User: The target is Veg protein: MTANGRICGKIGIFWGEKGKNRGMIRQNHDIASVKRTIADYFRSKVDVTVDLGRNKVLSYRGELSGVYPALFTVRPDDDRFLGKTSYSYAEVLCGSVKVTPAQ

The starting minibinder is: SPEAIERFMDALFRFIAQYLSDPDEADEVSFDLGRYIVDLLNERPGISLRAFAREVLDWLERNGYHALAEAYKRFARRELQ

In silico complex, binder last:
Amino acid sequence: MTANGRICGKIGIFWGEKGKNRGMIRQNHDIASVKRTIADYFRSKVDVTVDLGRNKVLSYRGELSGVYPALFTVRPDDDRFLGKTSYSYAEVLCGSVKVTPAQ
Amino acid sequence: SPEAIERFMDALFRFIAQYLSDPDEADEVSFDLGRYIVDLLNERPGISLRAFAREVLDWLERNGYHALAEAYKRFARRELQ
Repeated sequence: MTANGRICGKIGIFWGEKGKNRGMIRQNHDIASVKRTIADYFRSKVDVTVDLGRNKVLSYRGELSGVYPALFTVRPDDDRFLGKTSYSYAEVLCGSVKVTPAQ
Repeated sequence: SPEAIERFMDALFRFIAQYLSDPDEADEVSFDLGRYIVDLLNERPGISLRAFAREVLDWLERNGYHALAEAYKRFARRELQ
């Protein structure tokens, strides 16, 4: 028995039924979908938001620099960035880390 | 160096997928190890490649992957040359 619920304690608040997007929604609610989405961003600029707990978040822009079977890495645009830059796909799945294409 | 660790990780996950003939088992191990590695790298951002390789071995042994751990020792020796 896996402890996915424990890892993804916050993910439940992101579940909503979107009537407009129902047939086309890929909500990244399994690991394979998350990996595919992240792999599409390889070598592209992304905005990363990390939930640090206690209502604290950290956001930065960077390049998706590495895609590996179980994790990925982001190289921050700002060389002075000292925060977390390695992530598991589970963190994306549960909503602790959000990665979106940079505008 | 961070680049050396990244190259080692790429080889590591390929090794796991090749060693474990059951792809569902390989995915499960790789996923669980990957979560550990994320925690390790964030806690010890300056970790050396040799120390990183040792921590992976310790994780495999702690989690009961004894056959994989033995094969991993040979893999790691080659990668650390």

Which site are we looking at?

Reply: It spans target strand residues S65, G66, Y68, L71, T73 and R75, loop residues P69, A70 and K84 through S88, and helical E91. All structures and binding outcomes here are computer predictions, not measurements.

User: How does a candidate with M9R, in binder helix 1, compare with the start?

Reply: It is predicted to bind more weakly, so the start remains the baseline. Neither has a reliable placement on the target, so contacts cannot explain why.

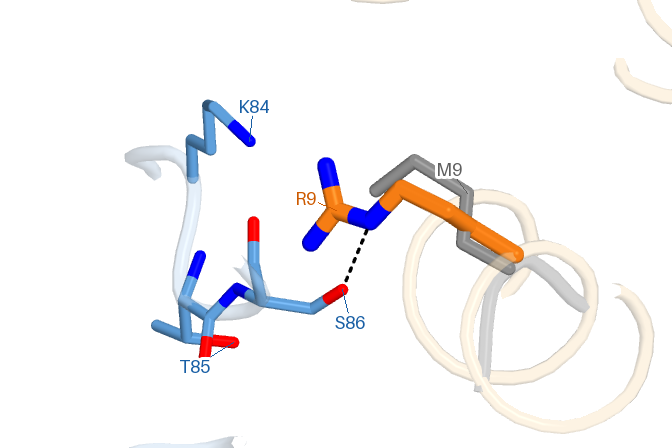
M9R near target K84, T85 and S86, with the old binder overlaid on the new pose, the old side chain gray, the new orange and target residues blue. Dashes in these pictures mark polar contacts in a single prediction; the description keeps to bonds found in a majority of the models.

User: Would you keep F13A+R35L, in helices 1 and 2?

Reply: Drop it; predicted binding suffers. The pose is still uncertain, and the two substitutions cannot be judged separately.

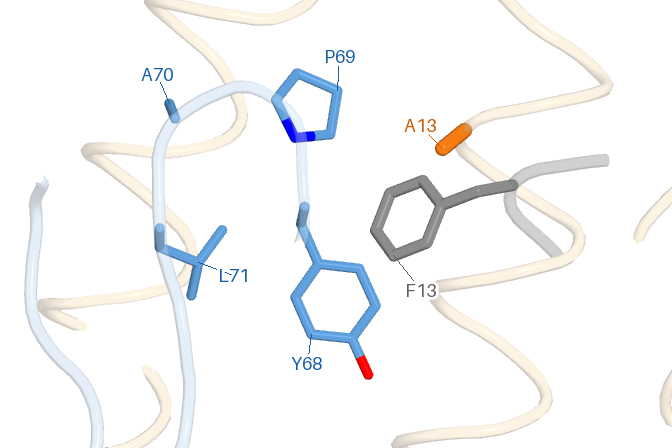
F13A beside target Y68, P69, A70 and L71.

User: Does F31W, in helix 2, make a weaker or stronger partner?

Reply: Far stronger, the model suggests, and it becomes the baseline. A credible pose appears, with W31 against target I31, K35, P69, A70 and Y89. The larger ring probably supplies enough nonpolar surface to anchor the binder.

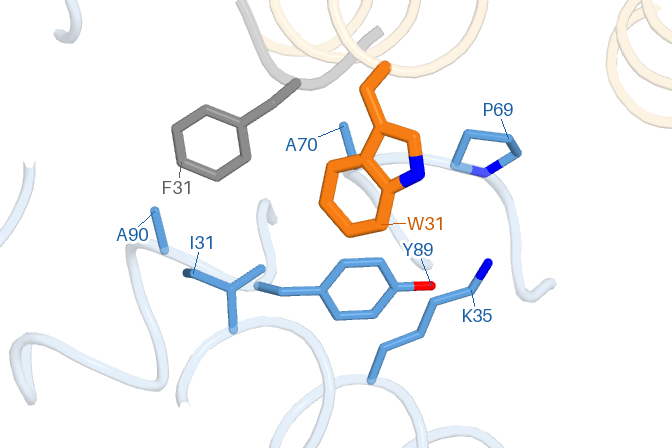
F31W among target I31, K35, P69, A70 and Y89.

User: How does F13M+S30W+L41D compare? Binder F13 rests on target Y68 and P69, S30 on P69, and L41 on S86.

Reply: Predicted binding is far weaker. The pose shifts, M13 retains only Y68, and W30 meets P69. D41 hydrogen-bonds to target T85 and S86, but binder E3 loses its salt bridge to R75, and E6 its hydrogen bond to T73. The new bonds may not repay a loosened helix 1.

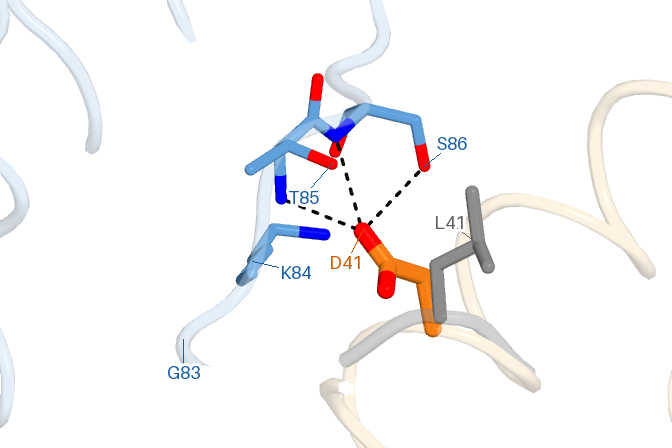
L41D near target K84, T85 and S86, with the old binder overlaid on the new pose.

User: Binder R35 only grazes target A70. Would you keep R35Q?

Reply: No; modelled binding declines. Q35 brushes target A70 and S88, binder F13 gains L71, and W31 trades target K35 for target W15. These small rearrangements offer no clear cause.

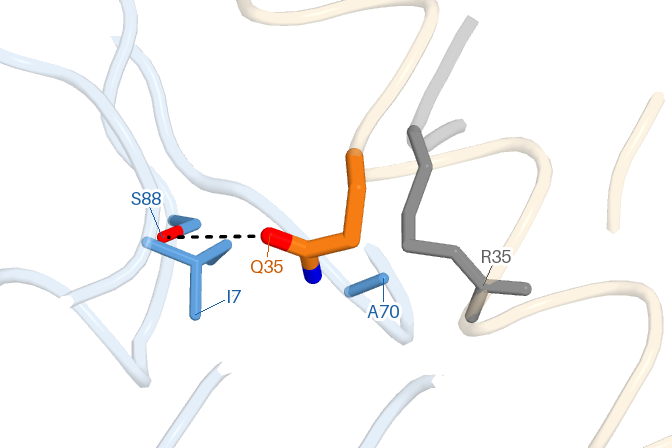
R35Q near target I7, A70 and S88.

User: Is W31F+R35Q+V38K weaker or stronger? Along helix 2, it replaces the W31 anchor, R35 beside target A70, and V38, which lies against target L71 and S88.

Reply: Stronger, by prediction, and this is the new baseline. K38 keeps L71 and S88, adds target S86 and Y87, and forms a salt bridge with E91. Q35 hydrogen-bonds to the A70 backbone and binder N42 engages T85 and S86, while F31 only skims A70. Lysine plausibly fits because its long hydrocarbon stem packs while its charged tip reaches the acid, though this candidate does not isolate it.

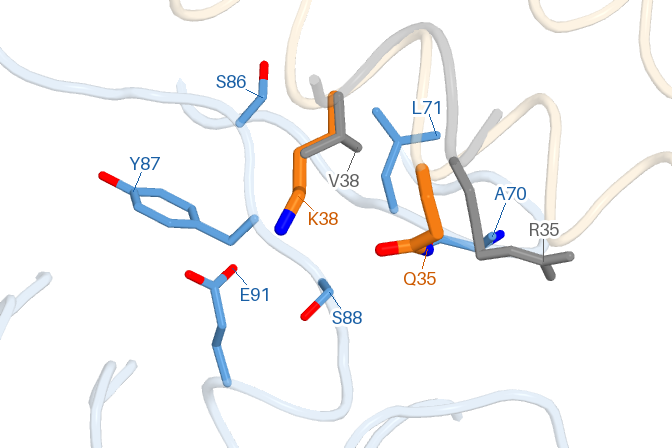
V38K and R35Q with target A70, L71, S86, Y87, S88 and E91.

User: What does E3K+E6Y do to binding? Binder E3 lightly contacts target R75, while E6 forms a salt bridge with R75 and a hydrogen bond with S65.

Reply: It is expected to bind much more weakly. The pose shifts and K3 has no lasting contact. Y6 lies against target S65 and T73, its backbone bonding to Y68, but the salt bridge is gone. Removing two acids near the positive R75 is a likely cost.

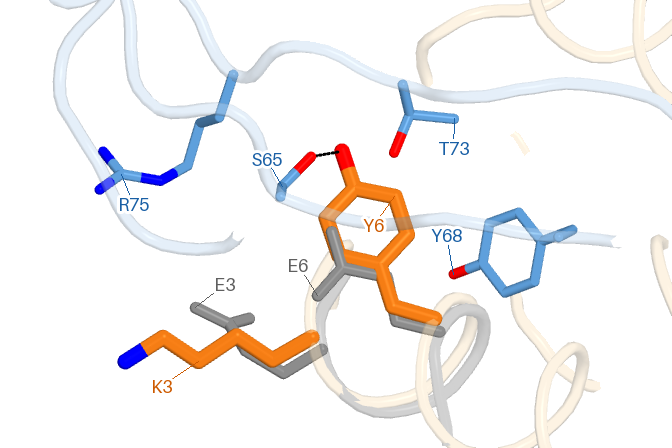
E6Y and E3K near target S65, Y68, T73 and R75.

User: Neither binder P2 nor E28 steadily touches the target. Keep or drop P2M+E28R?

Reply: Keep it as the baseline; computed binding improves. M2 grazes target T73, R28 makes no steady contact, and binder E6 regains its hydrogen bond to T73. The start of helix 1 may sit better, or the changed charge may help; the pair leaves that unresolved.

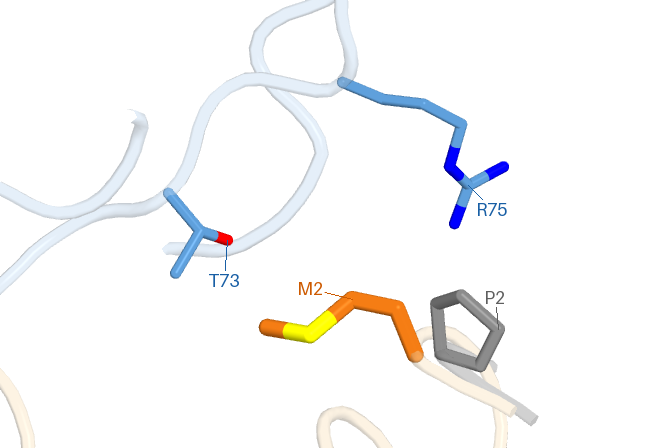
P2M near target T73 and R75.

User: Binder F13 now covers target Y68, P69 and L71. Is F13D a weaker or stronger partner?

Reply: Far weaker, according to the model. D13 keeps only P69, and binder F31 loses A70. A short, charged side chain probably cannot cover this nonpolar patch, and stripping water from it is costly.

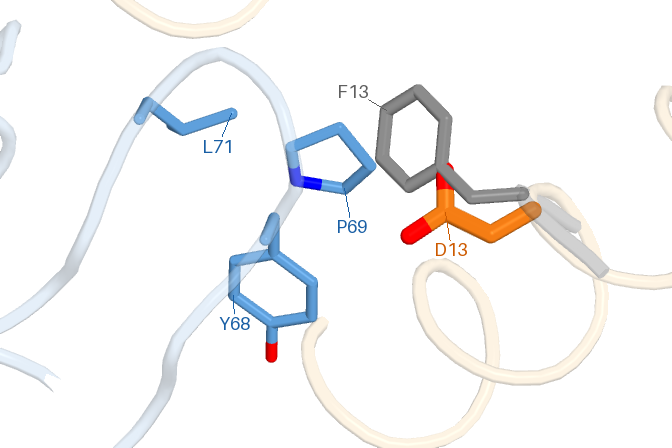
F13D against target Y68, P69 and L71.

User: How does E6R+D10F+G34V compare? Binder E6 bonds with target S65, Y68, T73 and R75, D10 brushes Y68, and G34 skims A70 and L71.

Reply: Predicted binding falls sharply, and no dependable pose remains. R6 might repel target R75, and the other substitutions might crowd the interface, but none can be singled out.

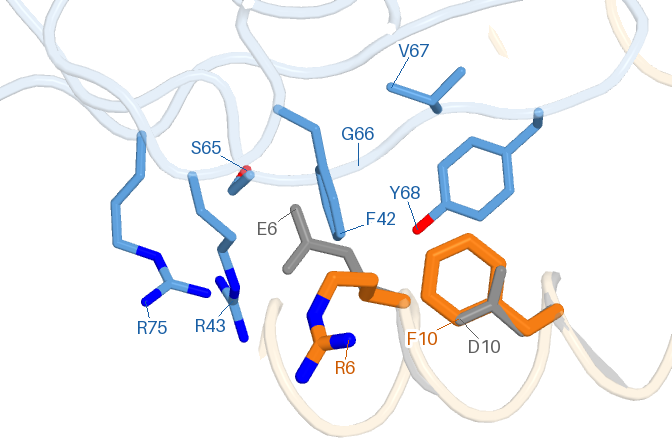
E6R and D10F overlaid on the earlier pose, near target F42, R43, S65, Y68 and R75.

User: Would you keep F15W+A17K+D58E? None of these binder positions, two in helix 1 and one in helix 3, has a stable target contact.

Reply: Either way; predicted binding hardly shifts, so the baseline stays. Binder S30 picks up target P69, but the new side chains remain off the interface, which probably explains the tolerance.

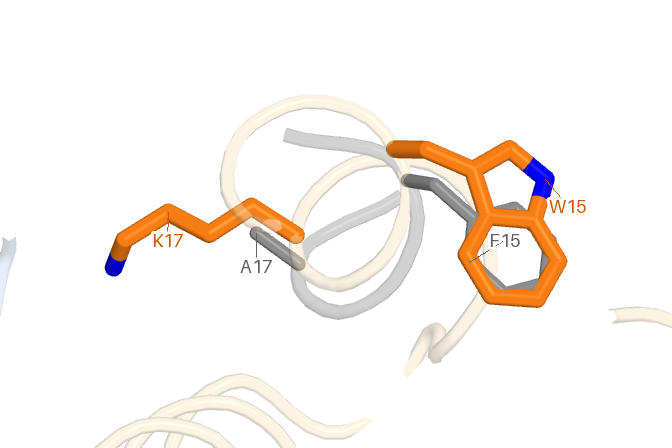
F15W and A17K, with no target residue close enough to draw.

User: Does D10P, where helix 1 lightly meets target Y68, weaken or strengthen binding?

Reply: It weakens it in the model. P10 presses against Y68, but binder E6 loses its packing with S65 and its hydrogen bonds to Y68 and T73. Proline lacks a backbone amide hydrogen and may distort the helix that positions E6.

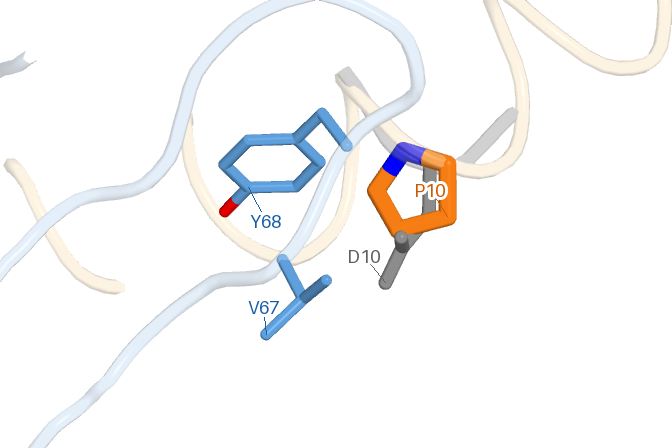
D10P beside target V67 and Y68.

User: Binder Q35 hydrogen-bonds to the backbone of target A70. How does Q35R compare?

Reply: It is predicted to bind less tightly. R35 only grazes A70, so the lost bond is a plausible cause. Context matters: in the design with W31 and V38, glutamine lacks that bond and fares worse than arginine.

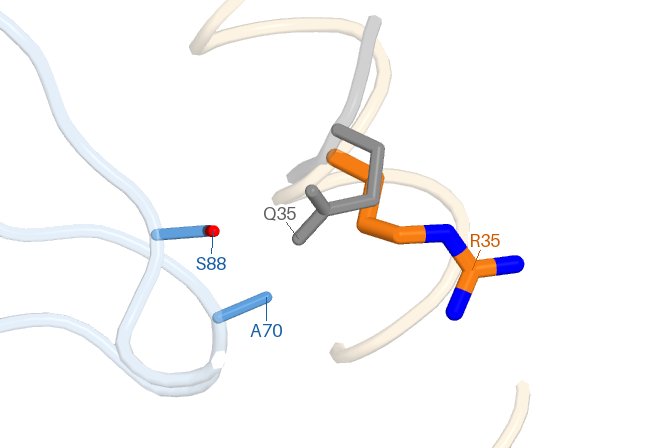
Q35R near target A70 and S88.

User: Keep or drop M2R+M9E+G34R? Binder M2 brushes target T73, M9 rests on Y68, and G34 just reaches A70 and L71.

Reply: Drop it; computed binding suffers badly. The binder adopts a different pose, with R2 free and E9 grazing target K84. R34 bonds to S86 and pairs with E91, but sits near the positive K84. Perhaps arginine cannot fit where glycine sits, and glutamate cannot replace methionine on Y68.

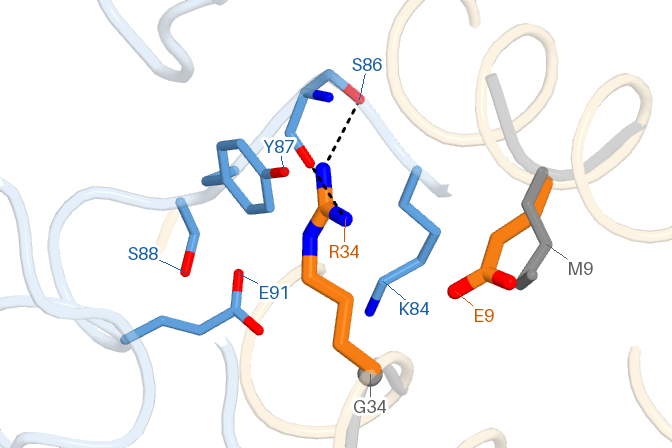
G34R and M9E near target K84, S86, Y87 and E91, with the old binder overlaid on the new pose.

User: Is Q35M+D58R weaker or stronger? Binder Q35 has its bond to target A70, and D58 is off the interface.

Reply: Apparently neither, in the predictions, and the baseline stands. M35 settles against target S88, binder S30 gains P69, and R58 stays free. The added packing may offset the missing hydrogen bond.

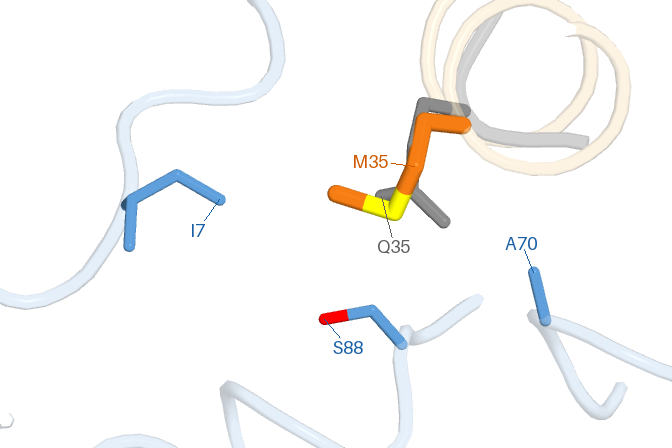
Q35M near target I7, A70 and S88.

User: How does M2I+D10P fare? The old residues lightly touch target T73 and Y68, respectively.

Reply: Modelled binding is weaker. I2 has no steady contact, and P10 lies against Y68 while binder E6 loses its hold on S65 and Y68. This resembles D10P alone, suggesting that proline again disturbs the helix.

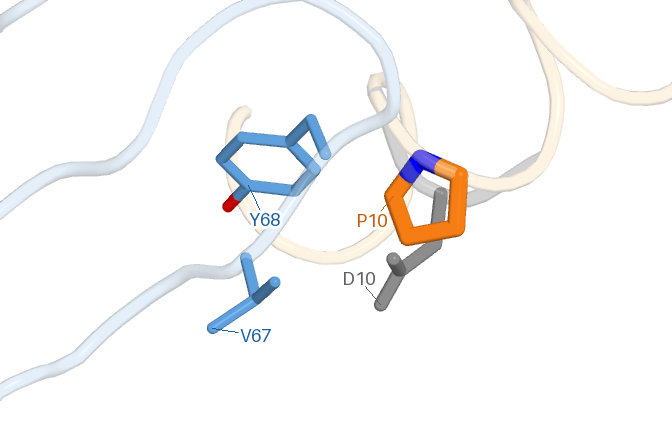
D10P with target V67 and Y68.

User: Would you keep E3D+F13L+Q35D? Binder E3 skims target R75, F13 covers Y68, P69 and L71, and Q35 bonds to A70.

Reply: No; expected binding drops steeply. D3 gains a salt bridge to R75, but L13 misses L71, D35 loses the backbone bond, and binder K38 loses its bridge to E91. Leucine offers less surface than phenylalanine, and charged aspartate cannot donate a side-chain hydrogen bond, so several losses may add up.

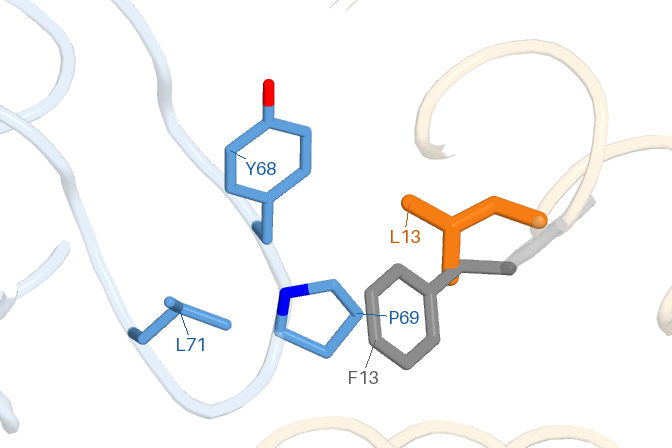
F13L against target Y68, P69 and L71.

User: Binder D39, in helix 2, has no regular target contact. Is D39E a weaker or stronger partner?

Reply: Neither, as far as the model shows. E39 also makes no lasting contact and keeps the same charge, so the interface probably has little to respond to.

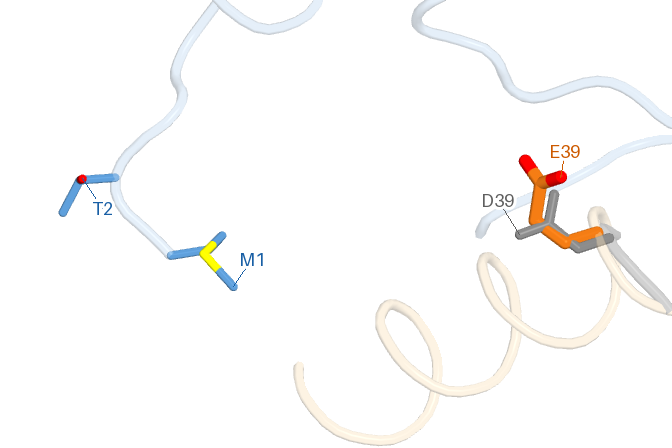
D39E with target M1 and T2.

User: Which design comes out best?

Reply: The one carrying P2M+E28R+R35Q+V38K relative to the start: SMEAIERFMDALFRFIAQYLSDPDEADRVSFDLGQYIKDLLNERPGISLRAFAREVLDWLERNGYHALAEAYKRFARRELQ

It is predicted to bind far better than the start, with a confidently modelled interface.

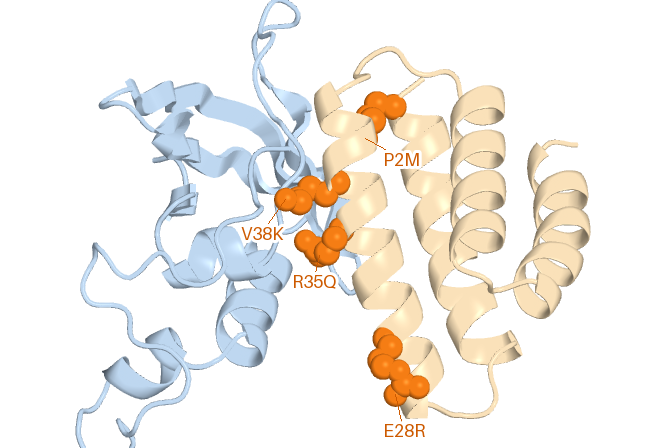
The final complex, with the target pale blue, the binder pale orange and side chains that differ from the start as orange spheres.

User: What does this target want from a binder?

Reply: On binder helix 1, the predictions favor an acid at position 6, bonding with target S65, T73 and R75, alongside nonpolar cover from M9 on Y68 and the aromatic F13 across Y68, P69 and L71. Support for F13 includes a single substitution, while E6 changes only in combinations.

On helix 2, they favor a long, positive side chain at 38, lying across target L71 and S86 through S88 to reach E91. Binder F31 rests on A70, and the polar N42, never varied, bonds to the backbone of T85 and S86. In this setting, position 35 suits glutamine for its hydrogen bond, or apparently methionine for packing.

The predictions argue against proline at binder position 10 and aspartate at 13 and, less directly, against charge at 9, bulk at 34 or positive residues facing target R75. Binder positions 15, 17, 39 and 58 lie off the interface and appear to tolerate the substitutions tried.